Biochemist: The target is a MAPEG family protein from Xylariales, possibly just one domain of it: MSGFIDLSQNYSFYAAPLAWFLAFVPGIYSKSLGGKNYDIANPRQYTENVQKDQKLDKATKSRILRCEAAASNGQETLGLFIASIIAANYAGVPVETINKLAGVYLGTRVLYNITYIFLQENTSFAPLRSLVWNVGLVSWITLFIKAGNRL

The starting binder is a 126-residue nanobody: QVQLQESGGGLVQAGGSLRLSCAASGGFFGYYAIAWFRQAPGKAREFAAGINSFGTITDYEDSVKGRFTISRDNAKNTMYLQMNSLKPEDTAVYYCAADFDLLGFDVPRDDDYDYWGKGTQVTVSS

Predicted complex (target, then binder):
């Protein structure tokens, strides 16, 4: 399957909307669990409404809050990732390198979401989540440094 | 900008040994994967040996395995290639290359490295 992807082709700009999607999906899942607590007229009240809800069980409330945190974390890094892709392409960093590092970032975003949302009901997984996040951080930092090295 | 300076090349008889050095200035080697590439006359430049930024992964082209040993000394900002049991087909210009790599998962074999030295000639006589 992966042998059919031609890494000499530049896929890196497609990674931008995919990274956005990966930051967006946890919020969708969160709202599917939160039911009436999400009010499109007052969307910023969602997590407060969930915390005050007396009918949701504690495990469901916790998962909703982790989904919202995962979404917020993804949005916080999205601009830096996109900027690193643009910088690397501008500077002429080799296309295969850009594809690889963008893929690492996307892979770590998937793992971050899985770890935080589904595995961190056991708080012992927090170090794994942090490790995964740091690998993603290093991937876009590497793109900026390599761009600087080529200019 | 990292600048790379090779040394240690020369003429040697078949079966002999040479040690190549690559000194870096203008940057800290510890953030870089480092490799030696070589280019024989009329041939493309090819990967010979490399070592990741952490020094935990080494990789060698098949024809040099067991004969060449790459090492690094980050305190001296220097990389070494010990070449033993040299053969006439090892005759080439040897280039030191450095590639920024904080992840350290592998050693790149492609010649997409960020920085290159000017090369040092190694000639192995029969």
């Amino acid at each position: 399957m992966s042998g059919f992807i031609d890494l000499s082709q530049n896929y890196s700009f497609y990674a931008a909307p995919l990274a956005w999607f990966l930051a967006f999906v946890p919020g969708i899942y969160s709202k599917s669990l939160g039911g009436k607590n999400y009010d499109i007229a007052n969307p910023r009240q969602y997590t407060e409404n969930v915390q005050k809800d007396q009918k949701l069980d504690k495990a469901t409330k916790s998962r909703i809050l982790r989904c919202e945190a995962a979404a917020s974390n993804g949005q916080e890094t999205l601009g830096l990732f996109i900027a690193s892709i643009i910088a690397a392409n501008y500077a002429g960093v080799p296309v295969e390198t850009i594809n690889k590092l963008a893929g690492v970032y996307l892979g770590t975003r998937v793992l971050y979401n899985i770890t935080y949302i589904f595995l961190q009901e056991n708080t012992s997984f927090a170090p794994l989540r942090s490790l995964v996040w740091n690998v993603g951080l290093v991937s876009w930092i590497t793109l900026f440094i390599k761009a600087g090295n080529r200019l | 900008q990292v600048q790379l300076q090779e040394s240690g090349g020369g003429l040697v008889q078949a079966g002999g040994s040479l040690r190549l050095s690559c000194a870096a200035s203008g940057g800290f080697f510890g953030y870089y994967a480092i490799a030696w590439f070589r280019q024989a006359p009329g041939k493309a430049r090819e990967f010979a040996a490399g070592i990741n930024s952490f020094g935990t992964i080494t990789d060698y082209e098949d024809s040099v395995k067991g004969r060449f040993t790459i090492s690094r000394d980050n305190a001296k900002n220097t990389m070494y290639l010990q070449m033993n049991s040299l053969k006439p087909e090892d005759t080439a210009v040897y280039y030191c290359a450095a590639d920024f790599d904080l992840l350290g998962f592998d050693v790149p074999r492609d010649d997409d490295y960020d920085y290159w030295g000017k090369g040092t000639q190694v000639t192995v006589s029969s």

How does it sit?

Structural biologist: Everything I describe, structures and binding effects alike, is a computational prediction rather than a measurement. Numbering runs sequentially along each chain, not by an antibody scheme.

The nanobody lays CDR3 against a mostly helical site. Its Phe100 packs against target Thr142, Ile145 and Lys146, while its Leu102 and Leu103 rest on target Val138. Binder Asp99, Asp106 and Asp114 form salt bridges with the target's basic residues, and binder Tyr115 hydrogen-bonds to target Asn149. Each design is compared with the baseline, the best one so far.

Biochemist: Start with Leu102, which touches target Val138. Does Leu102Pro strengthen the nanobody's binding?

Structural biologist: Yes, it is predicted to strengthen binding. Proline keeps Val138 and adds target Thr142, and the backbone of binder Phe100 gains a hydrogen bond to target Lys146. The compact ring probably fits the helix surface while stiffening the loop. This design becomes the baseline.

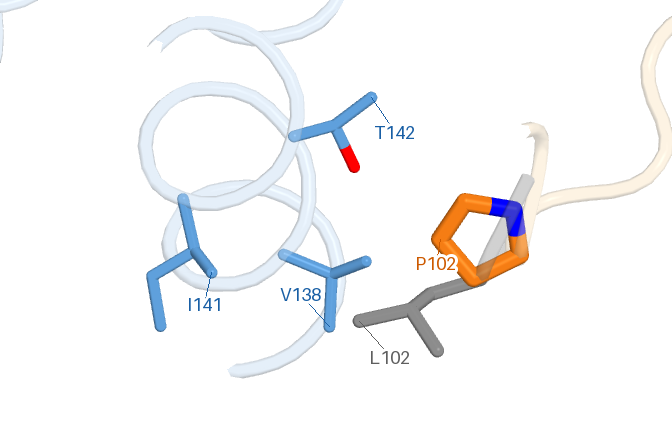
Leu102Pro beside target Val138, Ile141 and Thr142, with the old side chain gray, the new one orange and target residues blue. In every panel, a dashed line is a polar contact in that particular model; the text follows the consensus of the predictions, so the two can differ.

Biochemist: Phe105 in CDR3 lies against target Val104. If I introduce Phe105Val, does binding go down?

Structural biologist: Yes, predicted binding drops. Valine touches target Leu101 instead, and binder Tyr115 stops packing against target Asn149. A short side chain may cover too little of this hydrophobic patch. Phenylalanine stays.

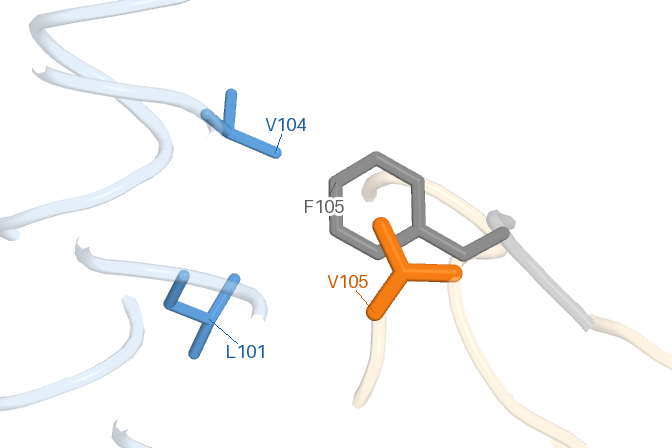
Phe105Val with target Leu101 and Val104.

Biochemist: Phe100 meets target Thr142, Ile145 and Lys146. Would the Phe100Leu variant lose its grip?

Structural biologist: Yes, its modelled grip loosens. Leucine touches the same residues and keeps the backbone hydrogen bond, but probably fills the space less well than a flat aromatic ring. Binder Leu103 also trades target Ser139 for Val135, and binder Asp114 loses its hydrogen bond to target Asn149.

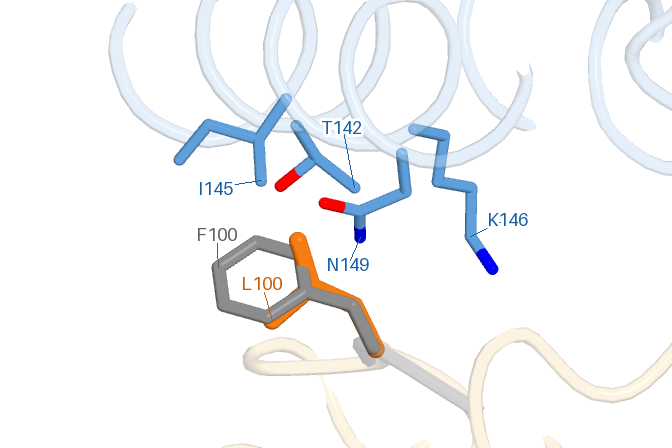
Phe100Leu with target Thr142, Ile145, Lys146 and Asn149.

Biochemist: Pro102 sits on target Val138 and Thr142. Would you expect Pro102Asn to destabilise the complex?

Structural biologist: Yes, I expect it to be greatly destabilised. No reliable binding arrangement emerges, so I can't describe new contacts. Asparagine plausibly both frees the backbone and puts a polar amide against a greasy surface.

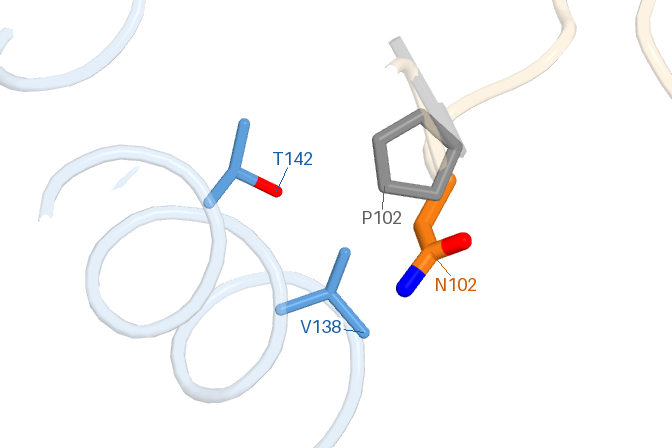
Pro102Asn with target Val138 and Thr142.

Biochemist: Tyr113 in CDR3 only grazes target Arg150. My claim is that Tyr113Glu binds better than the baseline. Agree or disagree?

Structural biologist: Disagree; it is predicted to bind far worse. Glutamate finds no lasting partner. Binder Asp112 gains a salt bridge to target Arg150 but leaves Pro94, and binder Asp114 loses its hydrogen bond to target Asn149. Those shifts hardly explain so large a loss; perhaps the tyrosine supports the loop's own shape.

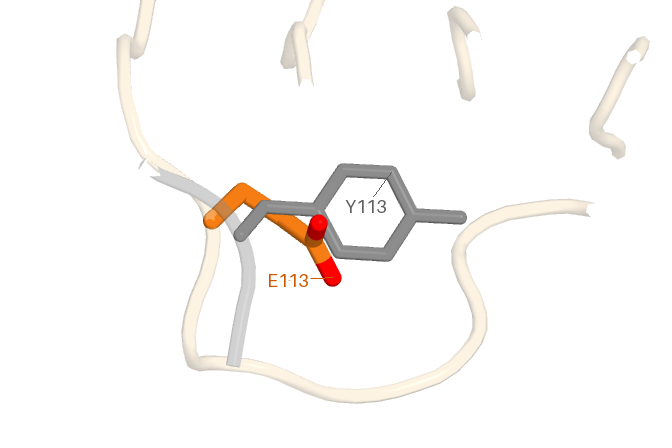
Close-up of Tyr113Glu, with no target residue near enough to draw.

Biochemist: Back to Phe105, on target Val104. Does Phe105Leu strengthen binding?

Structural biologist: No, computed binding stays about the same. Leucine reaches both target Leu101 and Val104, though binder Asp114 loses its hydrogen bond to target Asn149. Taken with the valine result, this suggests the position needs hydrophobic reach more than aromaticity. The baseline keeps phenylalanine.

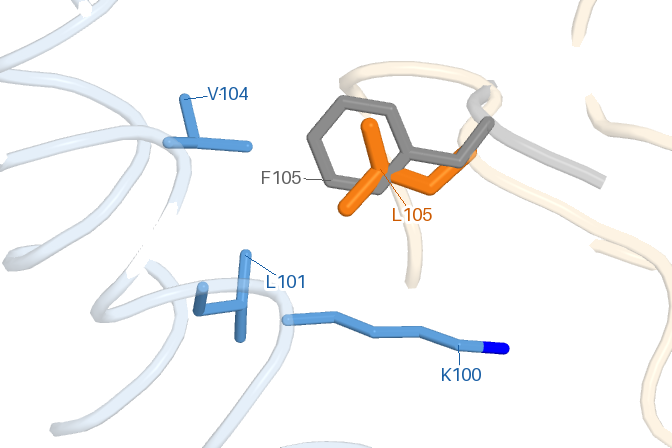
Phe105Leu with target Lys100, Leu101 and Val104.

Biochemist: Asp114 forms salt bridges with target Lys146 and Arg150, and both hydrogen-bonds to and packs against Asn149. With Asp114Glu, does binding go down?

Structural biologist: No, it goes up in the prediction. Glutamate keeps the Lys146 salt bridge and the Asn149 contacts, and now lies against Arg150, whose salt bridge passes to binder Asp112. The extra methylene probably adds packing while preserving the charge. Binder Phe105 also picks up target Lys100. This is the new baseline.

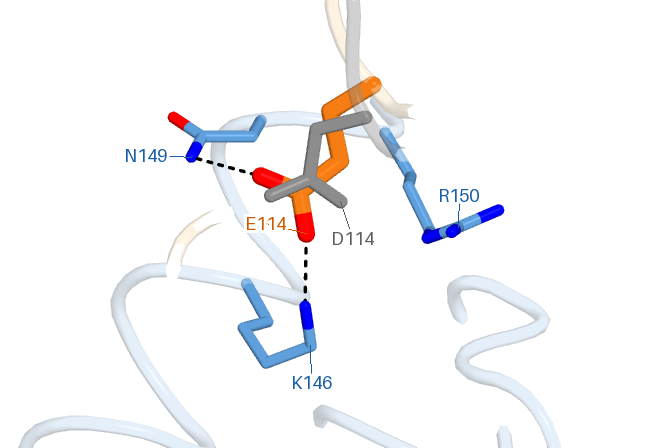
Asp114Glu with target Lys146, Asn149 and Arg150.

Biochemist: Phe100 still covers target Thr142, Ile145 and Lys146. Would Phe100Val loosen the grip?

Structural biologist: Yes, the predicted grip is much looser. Valine retains Ile145, Lys146 and the backbone hydrogen bond, but no longer reaches Thr142. It is smaller than leucine and likely leaves a bigger gap.

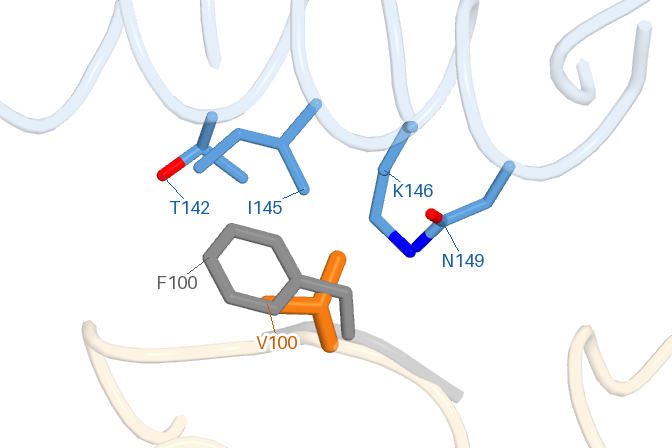
Phe100Val with target Thr142, Ile145, Lys146 and Asn149.

Biochemist: Pro108 in CDR3 has no persistent contact with the target. Would you expect Pro108Asp to destabilise the complex?

Structural biologist: No, the modelled complex is stabilised, although aspartate makes no persistent contact either. Binder Tyr32 gains a hydrogen bond to target Asn149. Binder Asp112 swaps its salt bridge with target Arg150 for packing on Pro94, and binder Phe105 leaves target Lys100 and Leu101. That mixture gives no clear explanation, but the loop may settle differently without proline. Asp108 joins the baseline.

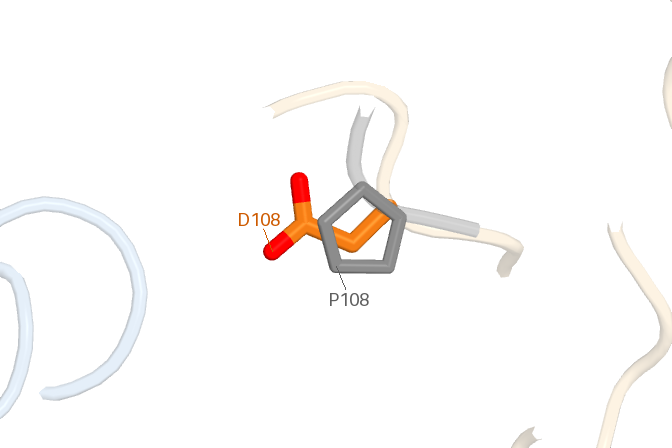
Close-up of Pro108Asp, with no target residue close enough to show.

Biochemist: Glu114 packs against target Lys146, Asn149 and Arg150, with a salt bridge to the first and a hydrogen bond to the second. Suppose I claim that the reversion Glu114Asp beats the baseline. Do you agree?

Structural biologist: I disagree; its computed binding is worse. Aspartate forms salt bridges with both basic residues but packs only against Asn149. The longer side chain's packing seems to be worth more than that added ion pair, so glutamate stays.

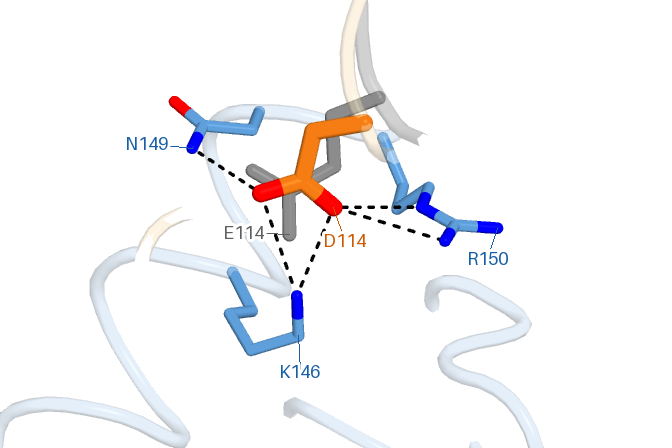
Glu114Asp with target Lys146, Asn149 and Arg150.

Biochemist: Pro102 touches target Val138 and Thr142. Does the reversion Pro102Leu strengthen binding on this baseline?

Structural biologist: No, binding is predicted to weaken. Leucine keeps only Val138, and binder Phe105 slips off target Val104. Proline's fit and rigidity still appear to matter with the other mutations present.

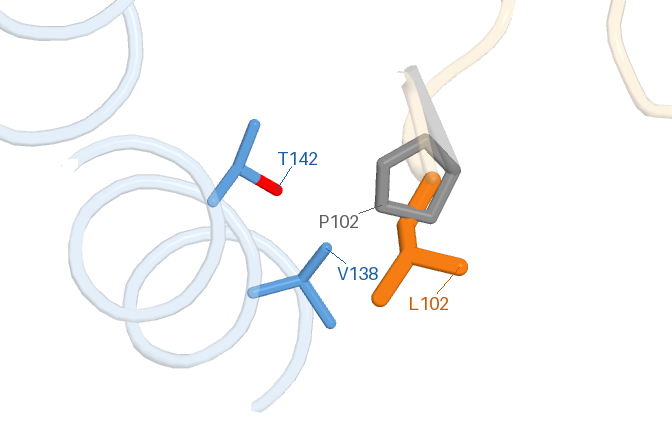
Pro102Leu with target Val138 and Thr142.

Biochemist: And Phe100, against target Thr142, Ile145 and Lys146? If I introduce Phe100Val now that Asp108 is in place, does binding go down?

Structural biologist: Yes, it drops steeply in the prediction. Thr142 is lost again, as is the hydrogen bond from binder Tyr32 to target Asn149. Binder Glu114 gains a salt bridge to target Arg150 but stops packing against Lys146. Apparently the extra ion pair cannot replace the ring's bulk.

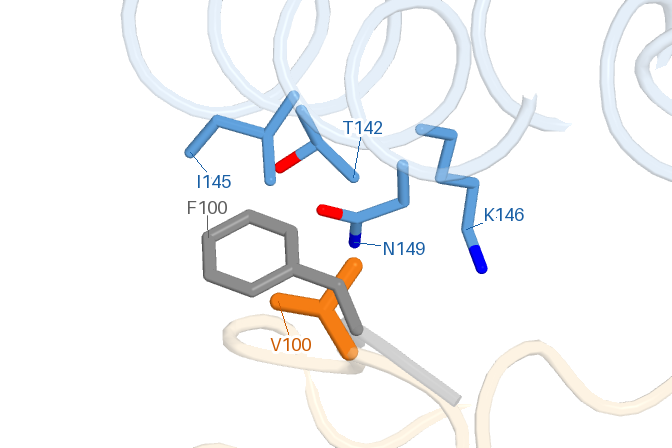
Phe100Val shown with target Thr142, Ile145, Lys146 and Asn149.

Biochemist: Tyr32, in CDR1, hydrogen-bonds to target Asn149. If Tyr32Lys were made, would it lose grip?

Structural biologist: Yes, its grip is expected to loosen. Lysine holds no stable contact, and binder Asp106 loses its salt bridge to target Lys100, though binder Leu103 and Phe105 gain some packing. The lost polar links probably cost more, and a positive charge may suit this basic region poorly.

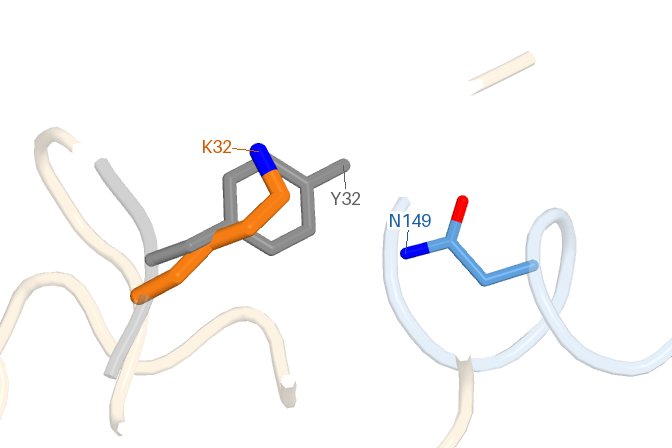
Tyr32Lys with target Asn149.

Biochemist: Asp106 pairs with target Lys100. Would you expect Asp106Glu to destabilise the complex?

Structural biologist: No, predicted stability is about the same. Glutamate keeps the salt bridge, while binder Phe105 loses target Val104. The flexible lysine can probably meet an acid of either length. The baseline retains aspartate.

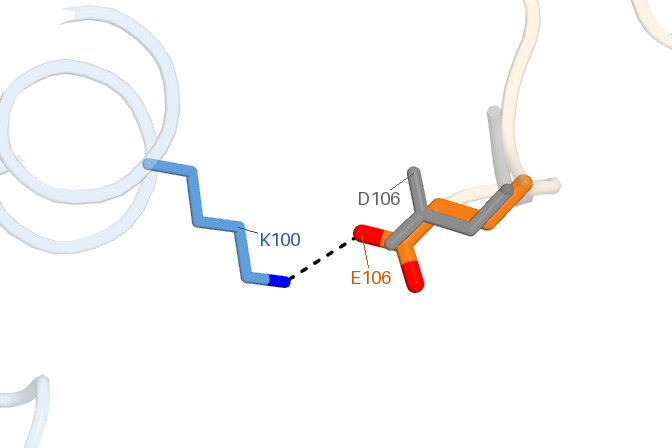
Asp106Glu with target Lys100.

Biochemist: Asp99 makes a salt bridge with target Lys146. I claim Asp99Gln is a better binder than the baseline. Agree or disagree?

Structural biologist: Disagree; they are predicted to be about equal. Glutamine hydrogen-bonds to the same lysine, and binder Phe105 again loses target Val104. A neutral partner may suffice because binder Glu114 also pairs with Lys146. Aspartate stays.

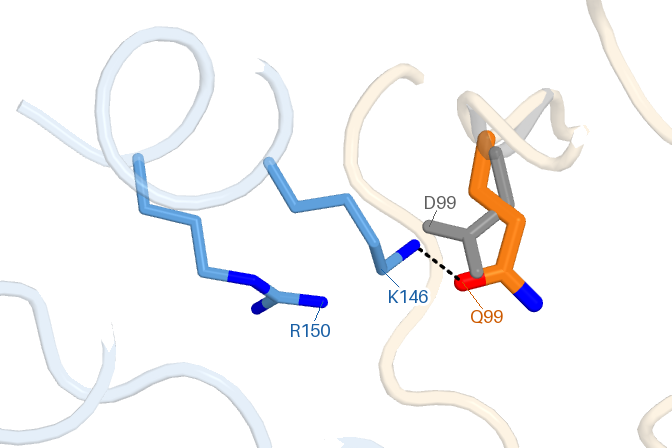
Asp99Gln with target Lys146 and Arg150.

Biochemist: Asp110 in CDR3 sits close to target Glu96, another negative charge. Does Asp110Tyr strengthen binding?

Structural biologist: No, modelled binding gets weaker. Tyrosine makes no consistent contact. Binder Arg109 gains a salt bridge to target Glu96, and binder Asp111 a backbone hydrogen bond to target Arg150. However, binder Tyr32 loses target Asn149 and binder Asp112 loses target Pro94. The loop may rearrange at a cost that outweighs relieving the repulsion.

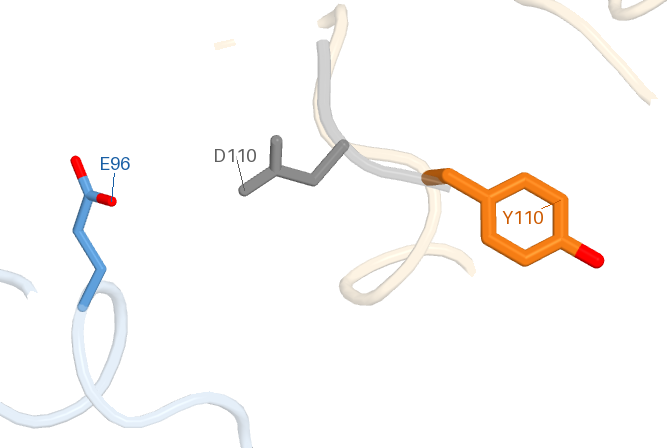
Asp110Tyr with target Glu96.

Biochemist: Phe100 rests on target Thr142, Ile145 and Lys146. If I introduce Phe100Gln, does binding go down?

Structural biologist: Yes, predicted binding falls sharply, and the nanobody has no dependable placement on the target. A flexible polar side chain is probably a poor substitute for a broad nonpolar ring.

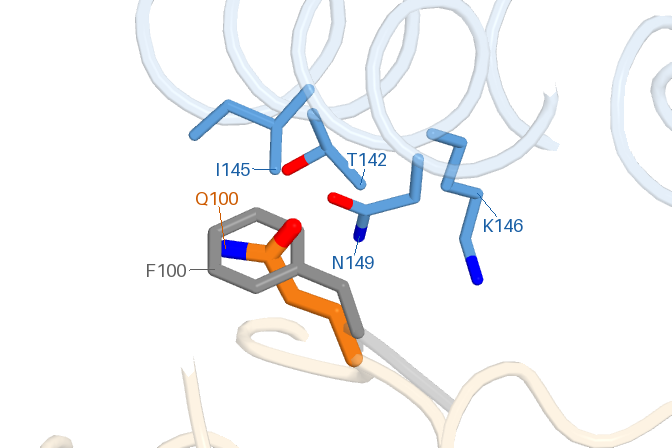
Phe100Gln with target Thr142, Ile145, Lys146 and Asn149.

Biochemist: So which design is best overall?

Structural biologist: It is Leu102Pro/Pro108Asp/Asp114Glu, which has a confidently modelled interface and is predicted to bind far better than the start: QVQLQESGGGLVQAGGSLRLSCAASGGFFGYYAIAWFRQAPGKAREFAAGINSFGTITDYEDSVKGRFTISRDNAKNTMYLQMNSLKPEDTAVYYCAADFDPLGFDVDRDDDYEYWGKGTQVTVSS

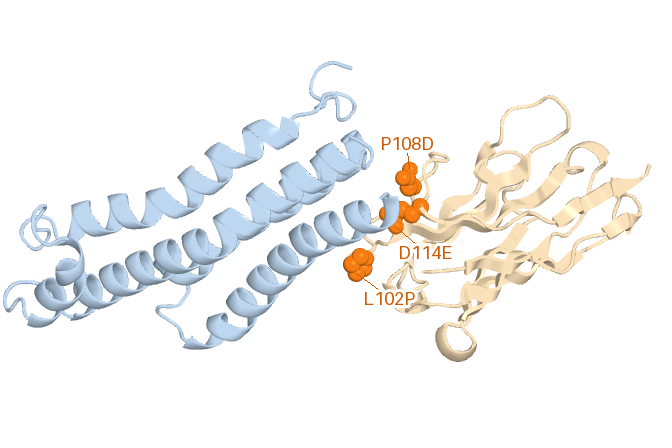
The whole final complex, with the target pale blue, the binder pale orange and the side chains that differ from the start as orange spheres.

Biochemist: What does this target want from a binder?

Structural biologist: The predictions favor a hydrophobic CDR3 core edged by acidic and polar side chains. In the core, they favor phenylalanine at binder position 100 against target Thr142, Ile145 and Lys146, proline at 102 over target Val138 and Thr142, and phenylalanine or leucine at 105 by target Val104.

At the edge, they favor glutamate at binder position 114, reaching target Lys146, Asn149 and Arg150, and tyrosine at 32 for target Asn149. Either acid serves at 106 opposite target Lys100, and aspartate or glutamine at 99 opposite target Lys146. Aspartate is preferred to proline at 108, apparently indirectly.

They argue against smaller or polar residues at binder position 100, leucine or asparagine at 102, valine at 105 and lysine at 32. They also caution against assuming that a slight or awkward contact marks a dispensable residue: both Tyr113 and Asp110 do better than the replacements tried.